# Mutating a minibinder against a DUF306 protein

The target was a DUF306 domain-containing protein from Lunatimonas.

Target sequence: MTKKITVALLALGLLAYACQPDQDPPQIQSLAHTEWEVTGYLTASASAMHSSPIRYKLAFLSDSTFLLKLDANVLTGKFAYGSDGSFQILETKKTKDCCDNEYALEMEVIFKSATEFIIRQDRSTLMGDGELYLRRK

Starting binder sequence: MSLEELLERARRVLGPFGEEDAEYVLKYLTALKRAGVERSKRYYKEIRSLVMSVGLQIVEELSEEEREEVERELREFVEEVRRFLEELAAQ

Modelled complex:
Amino acid sequence: MTKKITVALLALGLLAYACQPDQDPPQIQSLAHTEWEVTGYLTASASAMHSSPIRYKLAFLSDSTFLLKLDANVLTGKFAYGSDGSFQILETKKTKDCCDNEYALEMEVIFKSATEFIIRQDRSTLMGDGELYLRRK
Amino acid sequence: MSLEELLERARRVLGPFGEEDAEYVLKYLTALKRAGVERSKRYYKEIRSLVMSVGLQIVEELSEEEREEVERELREFVEEVRRFLEELAAQ
Repeated sequence: MTKKITVALLALGLLAYACQPDQDPPQIQSLAHTEWEVTGYLTASASAMHSSPIRYKLAFLSDSTFLLKLDANVLTGKFAYGSDGSFQILETKKTKDCCDNEYALEMEVIFKSATEFIIRQDRSTLMGDGELYLRRK
Repeated sequence: MSLEELLERARRVLGPFGEEDAEYVLKYLTALKRAGVERSKRYYKEIRSLVMSVGLQIVEELSEEEREEVERELREFVEEVRRFLEELAAQ
């Protein structure tokens, strides 16, 4: 009798383990020294997906500094990122060269508006007044 | 659309690109029935983010005509998830 009860309790334990609630995805604790390519965006209206025509680079140079390469210009500045996915651009500085195309200018607007950064392995999304889709280099 | 129908559609839409991505979406869809309003909105954002990211990867490999069909299918799936969330909230 005790042997069957012990086996049953072990079996129930294994079933409970196998039926664990869904878990949150792995998250990056620090963005420092990560590099990403922009793959596309959605505008605030979310009416259409816009694939990136070239591989625009976004680099997080430290825990608080970034570099976004446009067509002709480089946008640099400071950001804040929390482990809860909160995100904010704090300041920006942009070179003054001609000329970034319209895609890159819209990408920059969406990037600057971001308030949340969702990361899943090698894919991520910056969310704000639109969505910016990224892939880890 | 029922949860089972959503799960089947998720497997069809995402399965060709990786079982891990499809299974991840399935976990979030399953959790929607148990989640409160705030967590359900977060899960919807996670599903949308992953689906659109996969879609952008596919679109890079397709002709313009094929791209429109894939984009439509992904948008329809995301919209069906949103409707499912709304139905749960109305209960």

All structures and binding outcomes here were predicted computationally, and none was measured.

## Q57E

As far as predicted binding went, Q57E was beneficial. Gln57, on binder helix 3, had hydrogen-bonded to the target's Arg123. Glutamate, similar in size but negatively charged, packed against that arginine and formed a salt bridge, the likely source of the gain. This mutant became the working design.

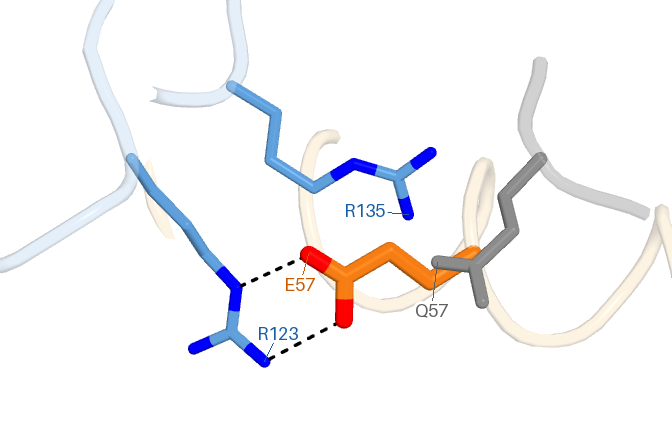
Q57E beside target Arg123 and Arg135, with the old side chain gray, the new one orange and target residues blue. In every panel, a dashed line is a polar contact in that particular model; some don't hold up in repeat predictions, and the text doesn't count them.

## R42S

Introducing R42S gave a decline in predicted binding. Arg42, on helix 3, had only grazed the target's Asp24, and serine made no lasting contact. Opposite charges attract even without close packing, so losing the positive charge may have mattered. Arg42 stayed.

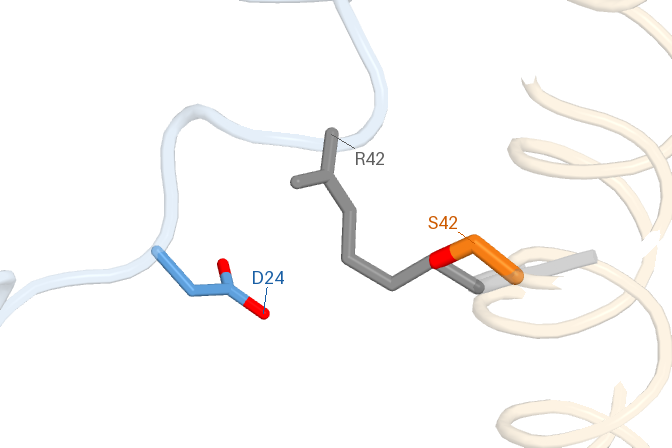
R42S shown with target Asp24.

## K27Y

The calculations indicated that K27Y disfavored complex formation. Lys27, on binder helix 2, had brushed the target's Gln23, whereas tyrosine rested against its Gln20. That exchange did not explain the decline, and the mutation was dropped.

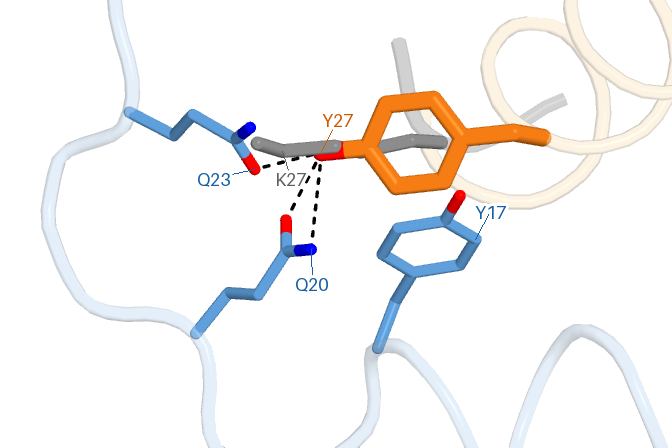
K27Y with target Tyr17, Gln20 and Gln23.

## K45Y

After K45Y, the binder showed a large loss in predicted affinity. Lys45, on helix 3, had done two jobs, forming a salt bridge with target Glu116 and packing against target Met127. The mutant could not be placed reliably, so its contacts were unknown, but a neutral ring was presumably a poor substitute for a flexible, charged chain. Lys45 was retained.

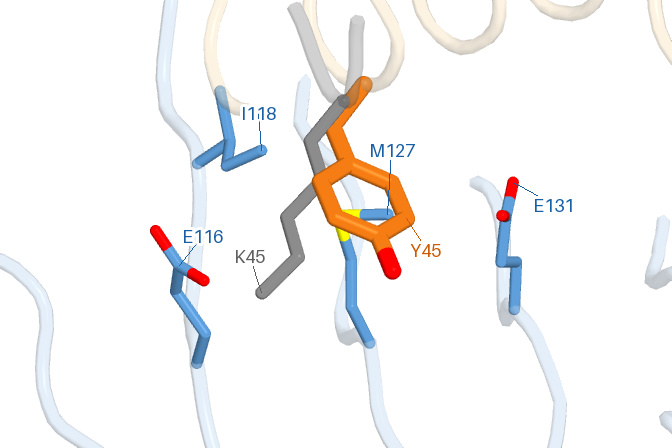
K45Y with target Glu116, Ile118, Met127 and Glu131.

## E23Y

On binder helix 2, E23Y left predicted binding about as it was. Neither side chain held a steady contact with the target. The binder shifted, bringing its Lys45 and Val54 against target Glu116 and Arg123, respectively, while its Leu56 left target Thr39. With no net benefit, the mutation was not kept.

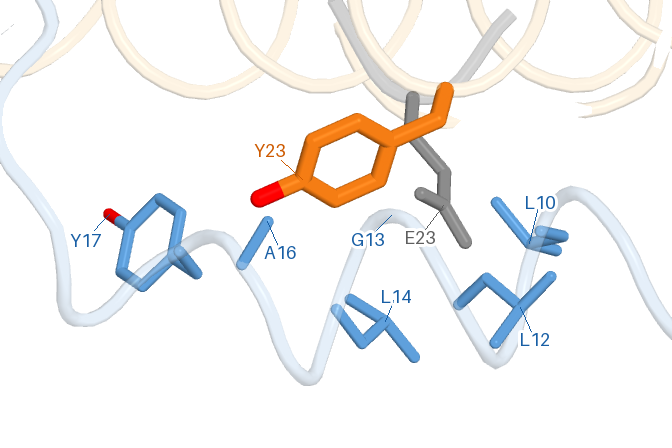
E23Y with target residues including Leu10, Leu14 and Tyr17.

## E46F

Predicted binding by the E46F mutant far surpassed that of the working design. Glu46, on helix 3, had scarcely reached target Ile118, but phenylalanine packed against target Pro25, Pro26 and Arg120. Proline rings and the hydrocarbon stem of arginine offer nonpolar surfaces, which probably suited an aromatic ring better than a carboxylate.

The binder also moved: its Arg39 gained a salt bridge with target Asp24, and its Tyr43 a hydrogen bond to the backbone of target Gln23. Some of the benefit may therefore have arisen beyond the mutated site. E46F joined Q57E in the working design.

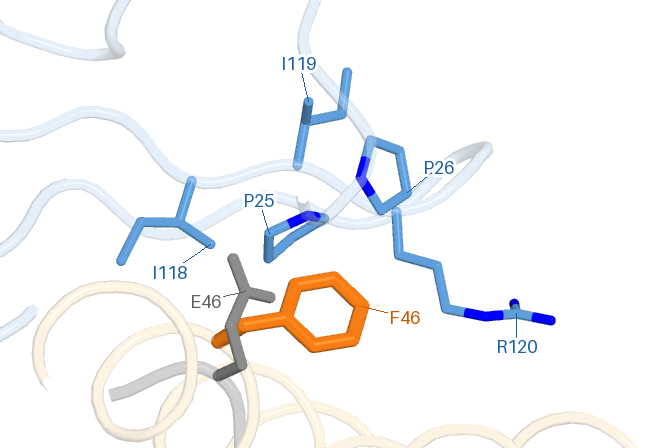
E46F with target Pro25, Pro26, Ile118, Ile119 and Arg120.

## L26A, L50F, S53A and E57K

Together, L26A, L50F, S53A and E57K were highly detrimental to predicted binding. Binder Leu26 had made no stable target contact. On helix 3, Leu50 had leaned on target Arg120, Ser53 had skimmed target Arg123 and Tyr133, and Glu57 had formed salt bridges with target Arg123 and Arg135.

No trustworthy arrangement emerged for the mutant, which was discarded. A lysine facing two arginines plausibly caused repulsion, although the four effects could not be separated.

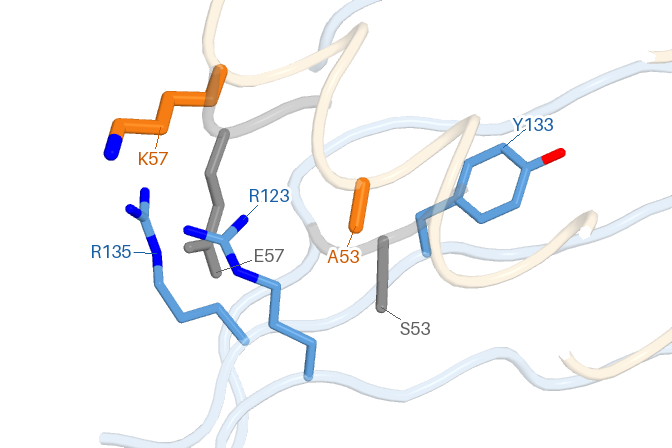
E57K and S53A with target Arg123, Tyr133 and Arg135.

## K27A

Introducing K27A produced no real shift in predicted binding. Binder Lys27 by now lay against target Tyr17, while alanine only brushed target Ala18 and Cys19. The long side chain seemed dispensable here, even though tyrosine had fared worse in an earlier design. The working design kept lysine.

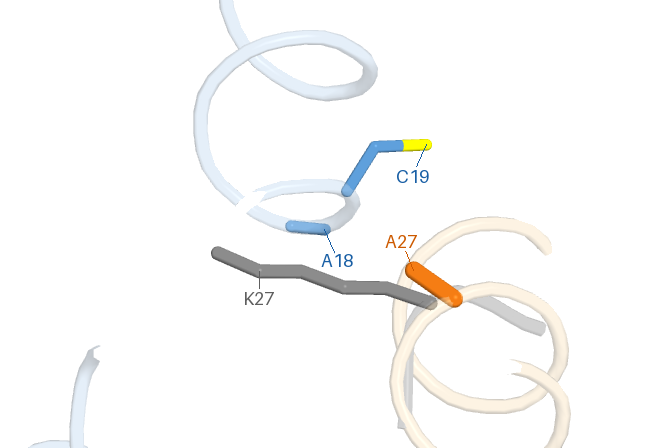
K27A with target Ala18 and Cys19, the old binder overlaid on the new pose.

## S40A, R48K, G55A and L56F

The calculations indicated that S40A, R48K, G55A and L56F, all on helix 3, jointly favored complex formation. Position 40 had no steady target contact before or after. Lys48 preserved arginine's salt bridge with target Glu131 but not its packing on target Met127, and Ala55 added a methyl group against target Met49.

Phe56 retained leucine's contacts with target Thr39, Met49, Ser51 and Tyr133 and also reached target Gly40, Tyr41 and His50. Fuller coverage of this patch was a plausible explanation, though no mutation was tested alone. All four were carried forward.

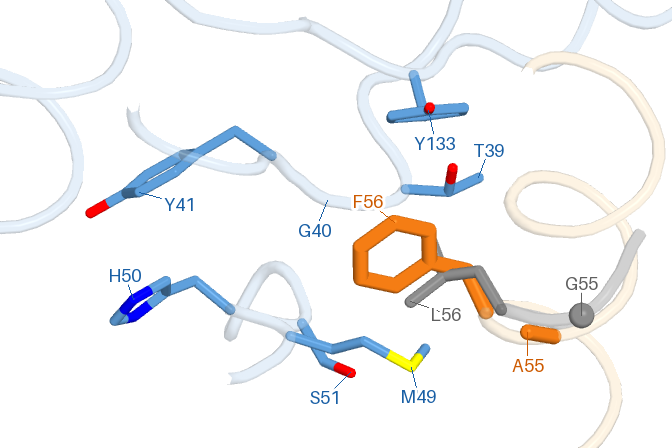
L56F and G55A with target residues including Tyr41, Met49, His50 and Tyr133.

## Y24R, R34K, K48R and F56L

After Y24R, R34K, K48R and F56L, predicted affinity fell far below that of the working design. Binder Tyr24 had packed against target Arg120, which the like-charged Arg24 hardly touched. Lys34 lost arginine's salt bridge with target Asp22, while Arg48 maintained the one with target Glu131. Leu56 no longer reached target Tyr41 or His50. Several losses may have added up, and the set was rejected.

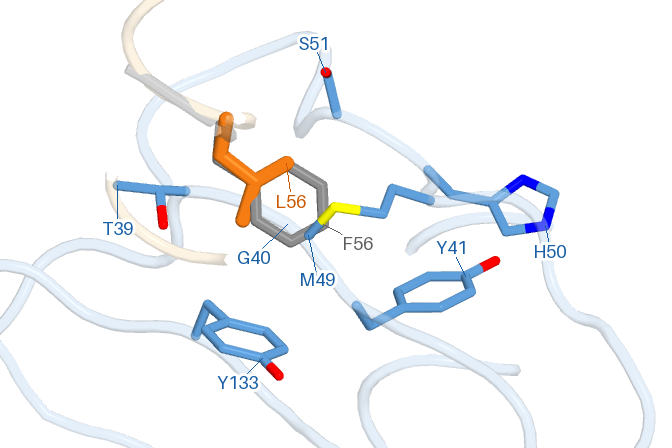
F56L with target residues including Tyr41, Met49, His50 and Tyr133.

## K48Y, L50F, F56L and E57K

Along helix 3, K48Y, L50F, F56L and E57K greatly weakened predicted binding. Tyr48 traded the salt bridge with target Glu131 for packing on target Leu42. Phe50 lost leucine's packing on target Arg123, Leu56 covered less surface, and Lys57 could not pair with target Arg123 or Arg135.

The binder shifted, and its Asp21 lost salt bridges to target Arg120 and Arg123. A new bridge from binder Glu60 to target Arg123 apparently could not compensate. None of the mutations was kept.

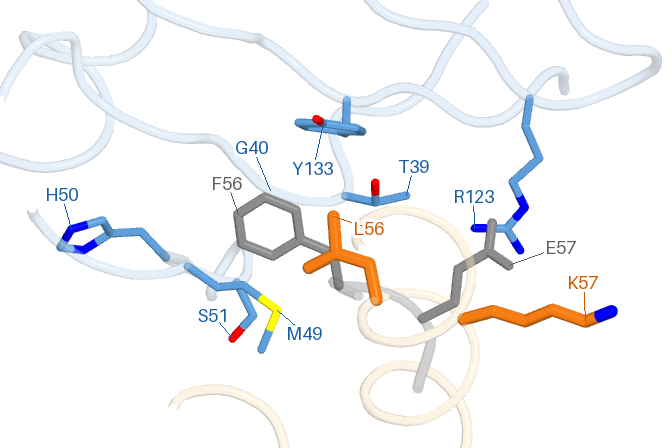
F56L and E57K with target residues including Met49, Arg123 and Tyr133.

## Y28D

Modelled binding by the Y28D mutant trailed far behind that of the working design. Tyr28, on helix 2, had rested on target Pro25. Aspartate instead formed a salt bridge with target Arg120, while binder Asp21 lost its own bridge to that arginine. The mutant thus seemed to sacrifice aromatic packing merely to swap one charge pair for another. Tyr28 stayed.

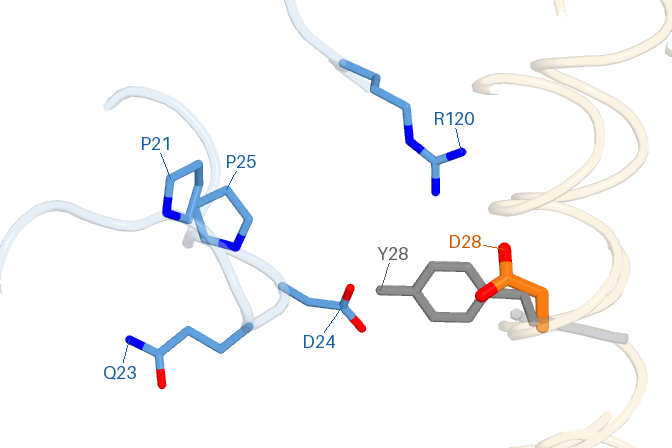
Y28D with target Pro21, Gln23, Asp24, Pro25 and Arg120.

## A31S, F46L, E57K and E71K

For predicted binding, the combination of A31S, F46L, E57K and E71K was severely detrimental. Position 31, on helix 2, remained marginal to the interface, and position 71, on helix 4, still packed against target Met49. Leu46 kept target Pro25 and Ile118 but lost Asp24, and Lys57 gave up the salt bridges with target Arg123 and Arg135. Charge reversal at 57 was again a suspect, without being isolated. The working design stood.

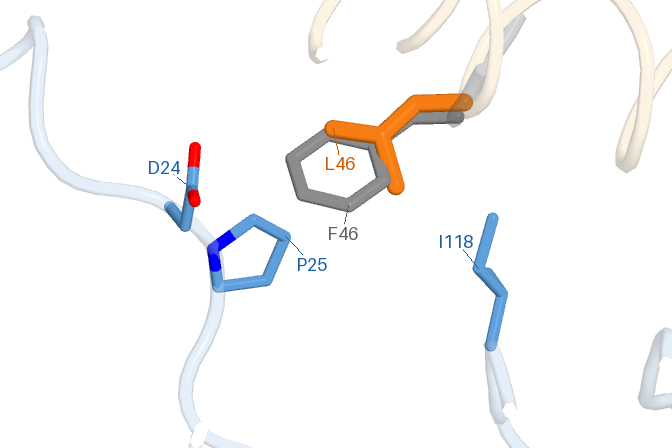
F46L with target Asp24, Pro25 and Ile118.

## A89E

Introducing A89E brought essentially no change in computed binding. Near the end of binder helix 4, neither alanine nor glutamate engaged the target, which probably explained the tolerance. The mutation was not adopted.

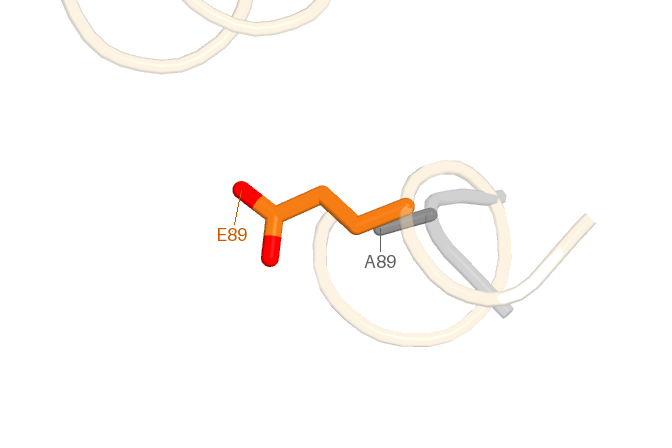
A89E, with no target residue close enough to draw.

## R39H, F56L, E57W and R75Q

The calculations indicated that R39H, F56L, E57W and R75Q strongly disfavored complex formation. Binder Arg39 had hydrogen-bonded to the backbone of target Asp22 and paired with target Asp24, while Arg75, on helix 4, had lain against target Ser47. The ring of Phe56 and the charge of Glu57 were also removed from the binder. Disturbing so many sites may explain why no dependable model of the complex resulted. The mutant was set aside.

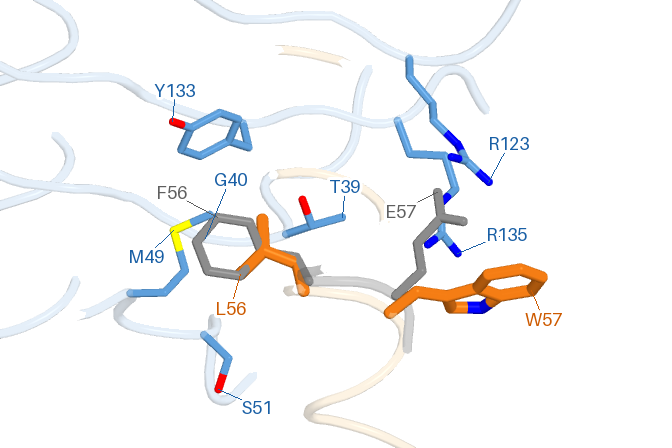
F56L and E57W with target residues including Met49, Arg123, Tyr133 and Arg135.

## D21E, S53A, F56L and R67K

After D21E, S53A, F56L and R67K, the binder showed a steep loss in predicted affinity. Glu21, on helix 2, preserved the salt bridges with target Arg120 and Arg123, and position 67 stayed out of contact. Ala53 only grazed target Arg123, where serine had packed, and Leu56 again lost target Tyr41 and His50.

Elsewhere, binder Glu20 lost its hydrogen bond to target Gln121, and binder Arg42 its salt bridge with target Asp24. Chemically conservative mutations thus appeared costly in combination, and none was retained.

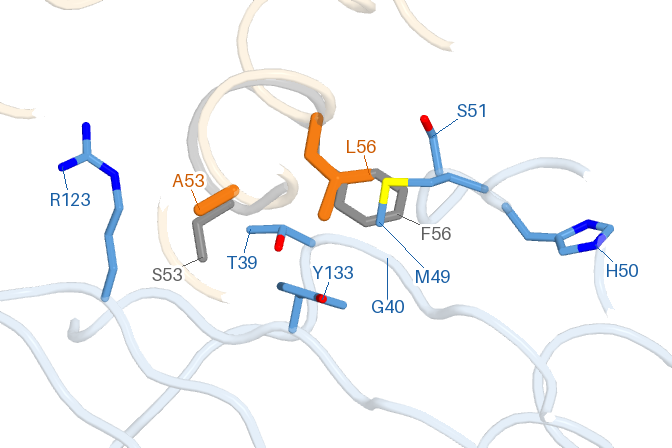
F56L and S53A with target residues including Met49, His50, Arg123 and Tyr133.

## The final design and what the target favored

The best design carried S40A, E46F, R48K, G55A, L56F and Q57E. Its interface was modelled with confidence, and its predicted binding far exceeded that of the start.

Final binder sequence: MSLEELLERARRVLGPFGEEDAEYVLKYLTALKRAGVERAKRYYKFIKSLVMSVAFEIVEELSEEEREEVERELREFVEEVRRFLEELAAQ

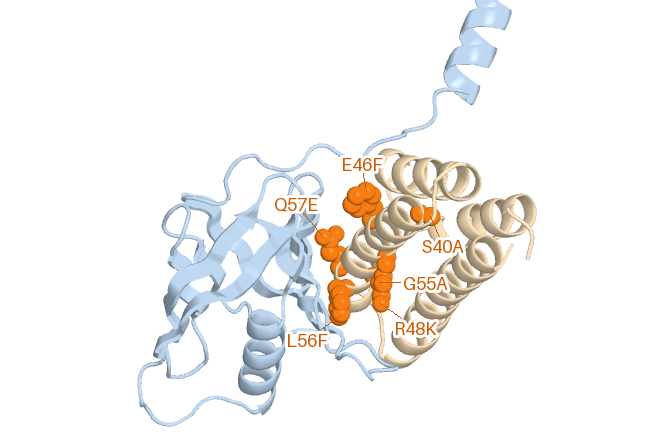
The whole final complex, with the target pale blue, the binder pale orange and side chains that differ from the start as orange spheres.

The predictions favored an interface carried mainly by binder helix 3, with support from helix 2. Aromatic rings suited binder positions 28 and 46, around target Pro25. A second patch, around target Met49 and Tyr133, accommodated the binder's nonpolar Met52, Ala55, Phe56 and Val59.

They also favored complementary charges: acids at binder positions 21 and 57 for target Arg120, Arg123 and Arg135, lysines at 45 and 48 for target Glu116 and Glu131, and arginines at 34, 39 and 42 for target Asp22 and Asp24. Positions 23 and 89 tolerated the mutations tried.

The predictions argued against tyrosine at binder position 27 or 45, serine at 42 and aspartate at 28. Every mutant containing E57K or F56L also fared far worse, so both looked best avoided, although neither was tested alone.